Researcher: The target is a DUF6916 domain-containing protein from Nitrobacteraceae: MVSSADLATLRIEDFAPHCDSVFEMQTAGGVVPLKLTQVSPAGASGRAGGAFSLLFVALAGPWLPQAIYPVKHPVLGVMEIFLVPVGPVPGGNGYHATFT

The starting design is a 68-residue minibinder: SFYSEKEFAEFLEEIKKEAGLDKDELELIIKRLGRSQFESMFVLVLQNKVSLNDVAESLRDFAKRLQQ

Co-folded model of the target and the binder:
């Protein structure tokens, strides 16, 4: 299980092995499967290992608003992630997360 | 990062006011989300990728989930 403090220690290397795996976004309307399709460096920051970003693709369902969602992963645990919609992408609706 | 501690503190104060949160509520949210998530939100605001109001709205919604 991952708490809010544990998110501060995550690195791009923690997510890279899980590219193409499915994360479970918890919403008021139920669980939405998100496929992690991109893991990208985002330059220098105060984070050990540097800032990085993630692109998630919701494989089905309506557009969801920008919000902080609980996102579950079997290895990484539960993460409260600020997801920003970025429009349609191949496979569905894209959502961007930034870890600075 | 490309902002000062003072600028970050001002951001937190502004999103608290915009979200209608008191100090204790904001502190609980920061404990749950972690400072790094707020830093990421602030960077997105500085880059004009999200607005202050968008962040505040997201925090209001999160705060409501915590009250349940």
């Amino acid at each position: 299980m991952v708490s809010s403090a544990d998110l501060a220690t995550l690195r791009i290397e923690d997510f890279a092995p899980h590219c193409d795996s499915v994360f479970e976004m918890q919403t008021a309307g139920g669980v939405v499967p998100l496929k992690l399709t991109q893991v990208s460096p985002a330059g220098a920051s105060g984070r050990a290992g540097g800032a990085f970003s993630l692109l998630f693709v919701a494989l089905a369902g309506p557009w969801l608003p920008q919000a902080i969602y609980p996102v579950k992963h079997p290895v990484l645990g539960v993460m409260e992630i600020f997801l920003v919609p970025v429009g349609p992408v191949p496979g569905g609706n894209g959502y961007h997360a930034t870890f600075t | 990062s490309f902002y000062s501690e003072k600028e970050f503190a001002e951001f937190l104060e502004e999103i608290k006011k915009e979200a209608g949160l008191d100090k204790d509520e904001l502190e609980l949210i920061i404990k749950r989300l972690g400072r790094s998530q707020f830093e990421s939100m602030f960077v997105l605001v500085l880059q004009n990728k999200v607005s202050l109001n968008d962040v505040a709205e997201s925090l209001r919604d999160f705060a409501k989930r915590l009250q349940q």

Where do they meet?

Modeller: Every structure and outcome here is a computed prediction, with no experiment behind it. The binder lies across target strands carrying Ile68, Glu80 and Phe82. Its Leu33, Met41, Val50 and Phe62 supply hydrophobic packing, its Arg65 forms a salt bridge with target Glu80, and its Ser40 hydrogen-bonds to target Thr98 and Thr100.

Researcher: The first trial is Ser36Ala. Gain, loss or no change?

Modeller: A predicted loss, so the starting design remains the parent, the best so far. Ser36, in binder helix 3, rests against target Ala8, and with alanine the binder has no reliable placement. The hydroxyl may matter in this setting, but the contacts don't show why.

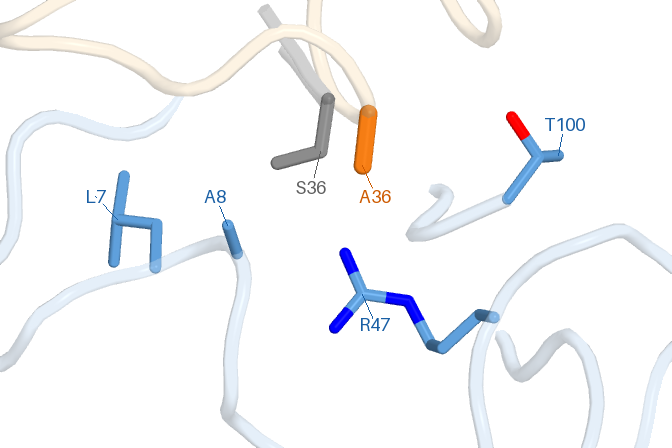
Ser36Ala, with the old side chain gray, the new one orange, and target Leu7, Ala8, Arg47 and Thr100 blue. Each close-up shows one of several predicted models, with close polar atoms joined by dashes; some don't hold up in repeat predictions, and the text doesn't count them.

Researcher: Does Arg32Ser undermine what the parent already does well?

Modeller: No, it is predicted to keep pace. Neither residue holds a lasting target contact from this spot in helix 2. A tie leaves the parent in place, so Arg32 stays.

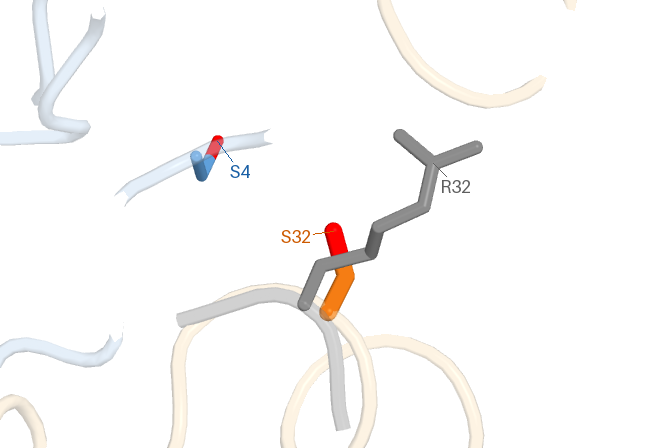
Arg32Ser near target Ser4.

Researcher: Does Val50Phe render the binder less effective?

Modeller: Yes, far less effective in the prediction. Val50 sits in a binder loop against target Gln66, Phe82 and Val84, and with phenylalanine no convincing complex emerges. The ring is probably too large for the space valine fills.

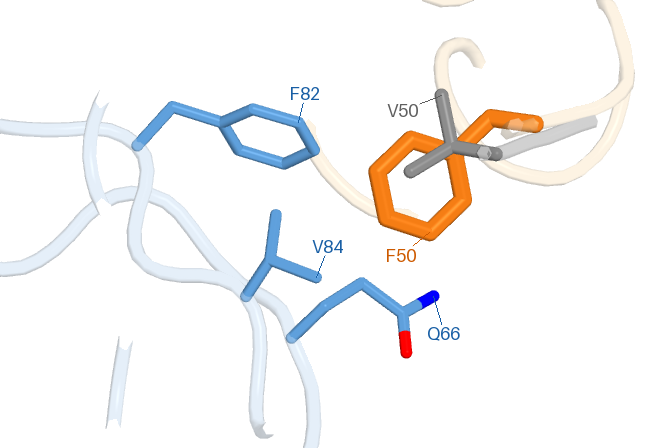
Val50Phe with target Gln66, Phe82 and Val84.

Researcher: Gain, loss or no change from Ile29Val?

Modeller: No appreciable change is predicted. Neither side chain at this helix 2 position steadily touches the target, so trimming a methyl group plausibly leaves the interface alone. Ile29 stays.

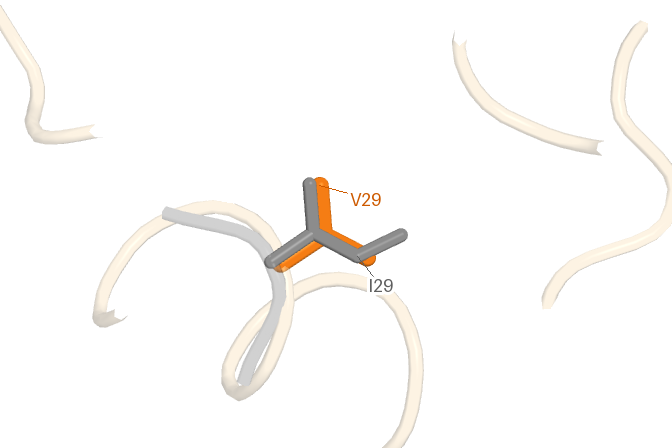
Ile29Val, with no target residue close enough to draw.

Researcher: Does Met41Ile undermine the parent's strengths?

Modeller: No, it builds on them with a large predicted gain and becomes the parent. In helix 3, Met41 touches target Ile68 and Phe82, whereas isoleucine touches only Phe82. Binder Ser36 gains hydrogen bonds to the backbone of target Thr100, and binder Gln37 settles against target Phe99, while binder Leu44 and Ser58 leave Phe82. The shorter, branched side chain may let this design seat its helix better against the end of the target chain.

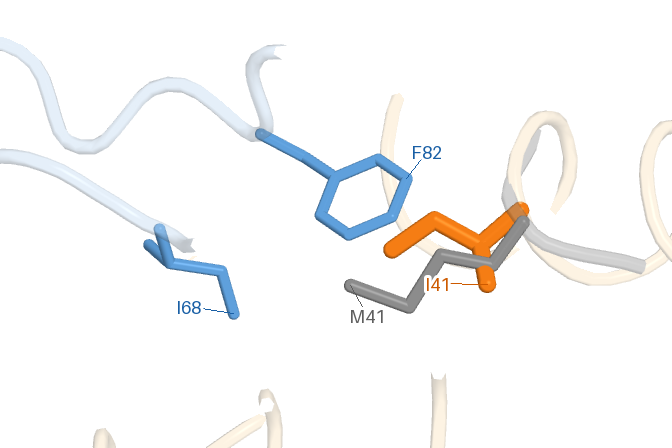
Met41Ile with target Ile68 and Phe82.

Researcher: Does Phe2Tyr/Ser36Ala/Glu39Ser make the binder less effective?

Modeller: No, it is predicted to be more effective, and all three carry forward. Ala36 keeps the backbone hydrogen bond to target Thr100, trading serine's additional bond for packing against target Phe99. Binder position 39 gives up a salt bridge with target Arg47 and just grazes Thr100. Position 2 has no stable contact either way. No single mutation can take the credit, but Ser36Ala, harmful alone in the starting design, is acceptable in this company.

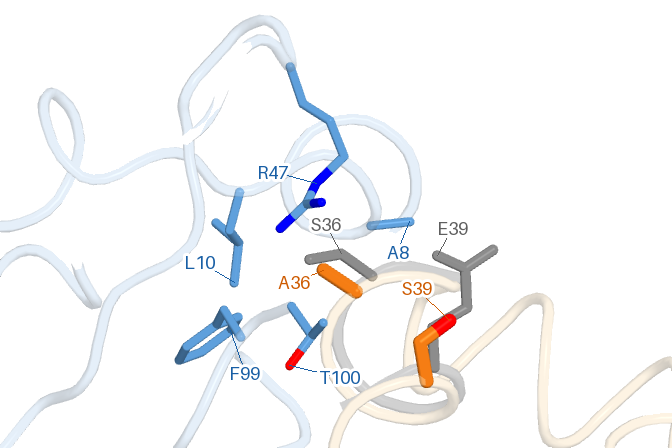
Ser36Ala/Glu39Ser with target Ala8, Leu10, Arg47, Phe99 and Thr100.

Researcher: Is Phe62Val a gain, a loss or no change?

Modeller: A predicted loss. Both residues reach target Ile68 and Glu80 from helix 4, but valine presumably covers them less fully. Binder Val50 also loses target Val84, and binder Ser58 loses its hydrogen bond to target Gln66. New contacts from binder Arg32 to target Ala5 and Leu7 apparently don't compensate.

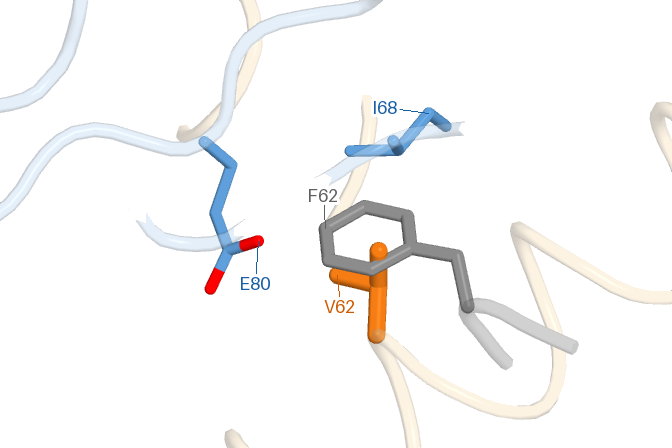
Phe62Val with target Ile68 and Glu80.

Researcher: Does Ser40Gly undermine what the parent does well?

Modeller: No, the prediction improves, and this becomes the parent. Ser40 lies against target Thr98 and hydrogen-bonds to its backbone. Glycine instead bonds through its own backbone to target Thr100. Binder Tyr2 and Ser39 gain contacts with Thr100 too, and binder Gln37 meets target Ile81. Glycine usually costs helix stability, but here it may let helix 3 approach more closely.

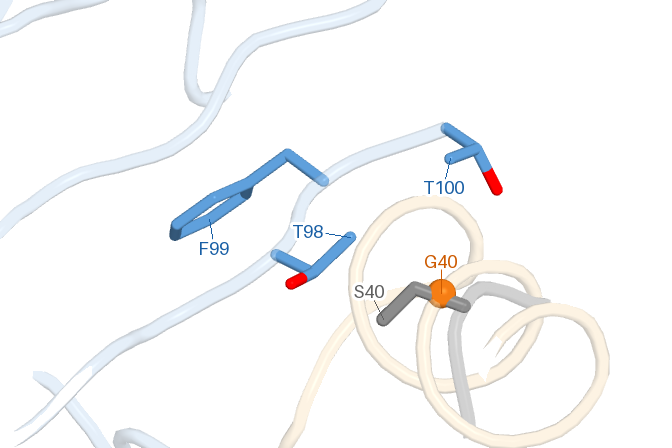
Ser40Gly with target Thr98, Phe99 and Thr100.

Researcher: Does Gly34Phe render the binder less effective?

Modeller: Yes, predicted binding is much poorer. Gly34, in the loop between helices 2 and 3, only brushes target Leu7, yet the mutant cannot be placed with confidence. The turn may need glycine's backbone freedom, or lack room for a ring.

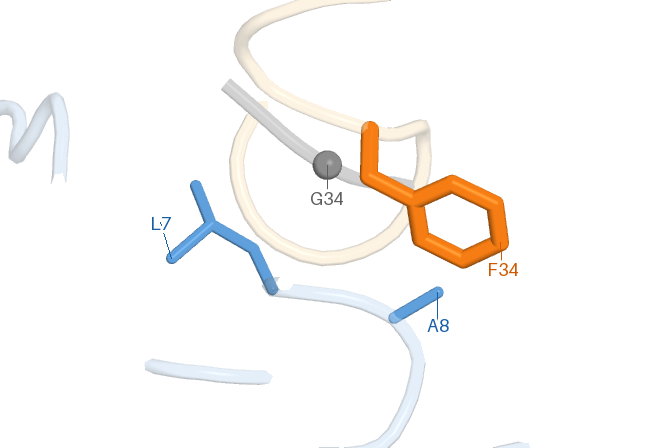
Gly34Phe with target Leu7 and Ala8.

Researcher: Gain, loss or no change from Gly40Leu?

Modeller: A large predicted loss. Gly40 brings the binder backbone within hydrogen-bonding reach of target Thr100, while leucine leaves the docking uncertain. With glycine ahead of serine and leucine far behind glycine, space here looks very limited.

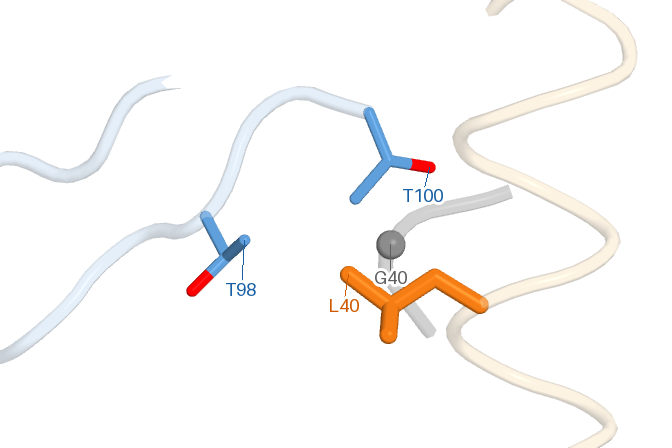
Gly40Leu with target Thr98 and Thr100.

Researcher: Does Ala36Ser/Ile41Met/Asn48Gly undermine the parent?

Modeller: No, it keeps pace in the prediction and is not adopted. Ser36 retains target Phe99 and Thr100 but loses Arg47. Met41 reaches target Ile68 as well as Phe82, loop position 48 has no steady contact either way, and binder Ser58 loses its bond to target Gln66. So isoleucine's earlier advantage seems to depend on context. Perhaps Gly40 now seats the helix well enough, though this trial can't separate its three effects.

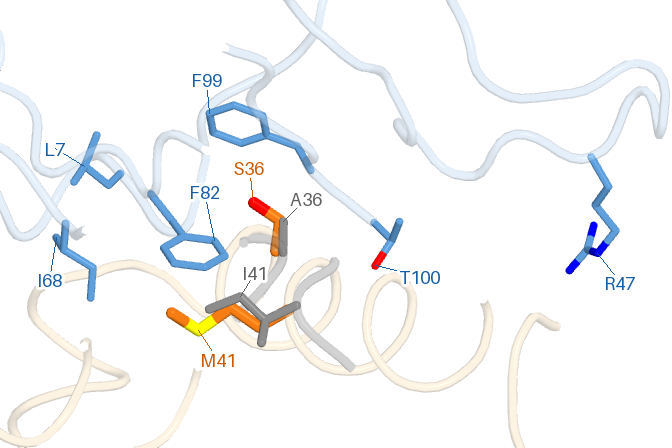
Ala36Ser/Ile41Met with target Leu7, Arg47, Ile68, Phe82, Phe99 and Thr100.

Researcher: Is the binder less effective with Leu33Pro?

Modeller: Yes, far less, as modelled. Leu33 lies against target Ile68 and Glu80, and the proline variant finds no dependable binding arrangement. Proline removes leucine's hydrophobic reach and may also distort the end of helix 2.

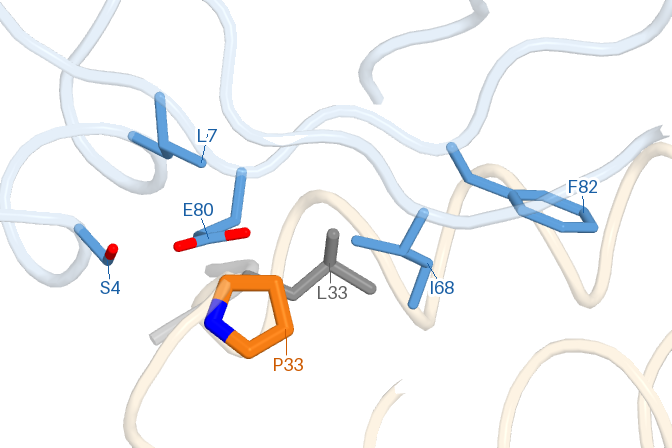
Leu33Pro with target Ser4, Leu7, Ile68, Glu80 and Phe82.

Researcher: And Ser39Pro: gain, loss or no change?

Modeller: A large computed loss. Ser39 hydrogen-bonds to target Thr100 through both backbone and side chain, whereas with proline the complex is uncertain. Proline has neither an amide hydrogen nor a hydroxyl, so it likely forfeits both bonds and strains helix 3.

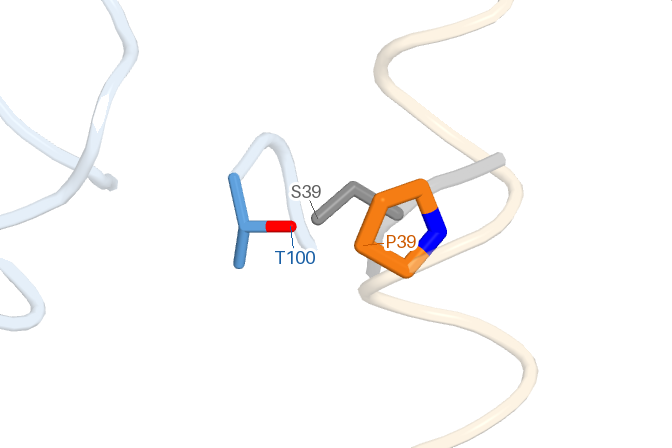
Ser39Pro with target Thr100.

Researcher: Does Asp54Glu undermine what already works?

Modeller: No, it is expected to keep pace, and Asp54 stays. Both acids only skim target Gln66 from helix 4, so the same charge on a longer side chain seems to add nothing.

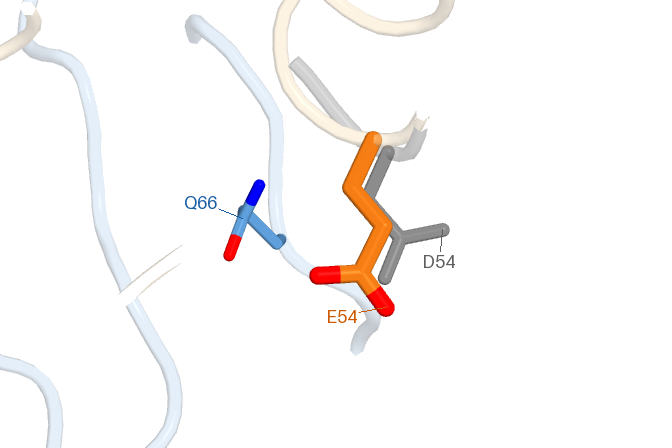
Asp54Glu with target Gln66.

Researcher: Does Arg32His/Asp54His/Arg65Asn render the binder less effective?

Modeller: Yes, it is predicted to be far less effective. In this parent, Arg32 and Arg65 both form salt bridges with target Glu80, and Arg65 also lies on target Pro70 and hydrogen-bonds to the Ile68 backbone. His32 merely grazes target Leu7, Asn65 holds no contact, and position 54 remains marginal. Binder Val50 gains target Phe82, while binder Ser58 loses its bond to target Gln66. Removing both positive partners of Glu80 is the likeliest cause, though no mutation is isolated.

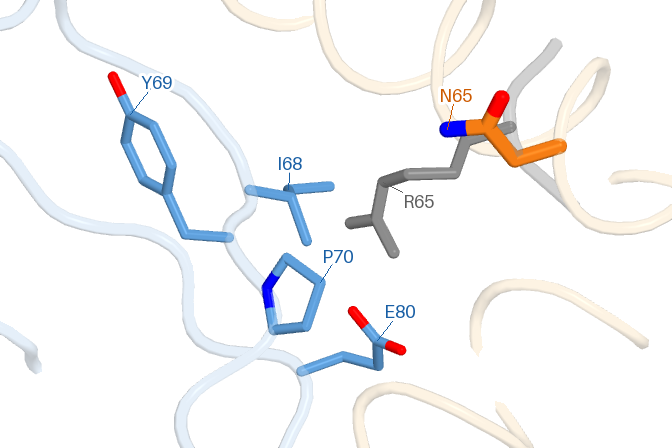
Arg65Asn with target Ile68, Tyr69, Pro70 and Glu80.

Researcher: Gain, loss or no change from Leu33Ala/Ala36Met/Leu44Pro?

Modeller: A large predicted loss, with no trustworthy placement. In the parent, Leu33 covers target Ile68 and Glu80, Ala36 fits against target Arg47 and Phe99, and Leu44 touches target Thr98. Lost packing at 33, crowding at 36 and a proline within helix 3 could each contribute.

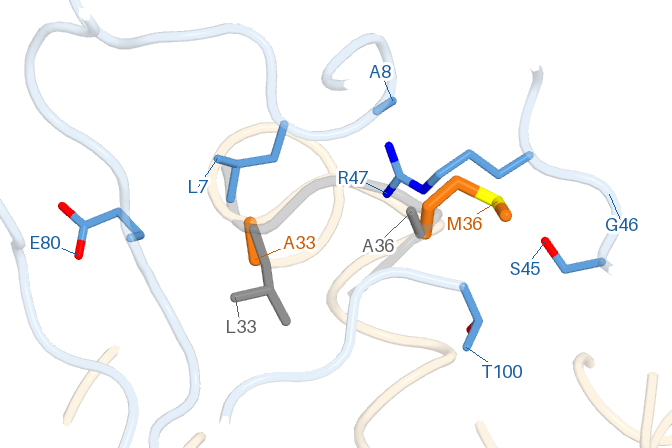
Leu33Ala/Ala36Met with target residues including Leu7, Arg47, Glu80 and Thr100.

Researcher: Does Tyr2Met undermine the parent's hold on the target?

Modeller: No, predicted binding keeps pace, and Tyr2 stays. From the binder's N-terminal loop, tyrosine hydrogen-bonds to the backbone of target Ala42 and touches Thr100. Methionine makes no lasting contact, which suggests those interactions are dispensable.

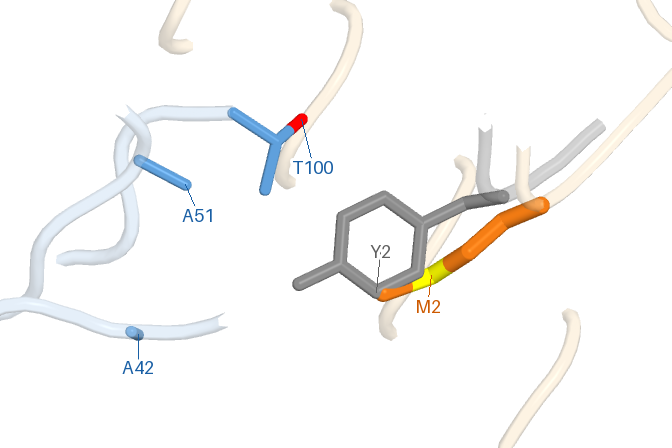
Tyr2Met with target Ala42, Ala51 and Thr100.

Researcher: Which design comes out best overall?

Modeller: The one carrying Phe2Tyr/Ser36Ala/Glu39Ser/Ser40Gly/Met41Ile: SYYSEKEFAEFLEEIKKEAGLDKDELELIIKRLGRAQFSGIFVLVLQNKVSLNDVAESLRDFAKRLQQ

It is predicted to be far better than the start, and its interface is modelled with confidence.

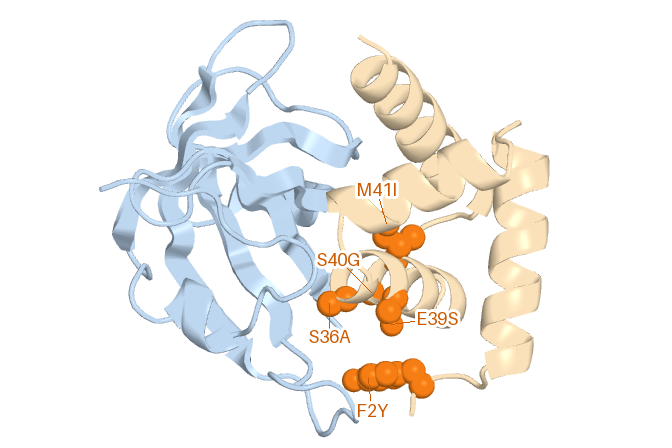
The final complex, with the target pale blue, the binder pale orange and side chains that differ from the start as orange spheres.

Researcher: What does this target want from a binder?

Modeller: The predictions favor a helix 3 lying close against target Thr98, Phe99 and Thr100. That calls for small binder residues: glycine at 40, serine at 39, and alanine or serine at 36 depending on context, all bonding to Thr100 through their backbones. Binder Gln37 hydrogen-bonds to the backbone of target Glu80 and Phe82, though no trial tests it. Binder position 41 covers Phe82 with isoleucine, or with methionine in one later combination.

Around that helix, they favor fitted hydrophobic side chains: binder Leu33 and Phe62 over target Ile68 and Glu80, and a compact Val50 against target Gln66 and Val84. They also favor keeping arginine within reach of target Glu80, supplied by binder positions 32 and 65. Binder positions 2, 29 and 54 tolerate the single mutations tried. The changes to avoid, by these predictions, are bulk at 34, 40 or 50, shrinking Phe62, and proline in the helices that meet the target.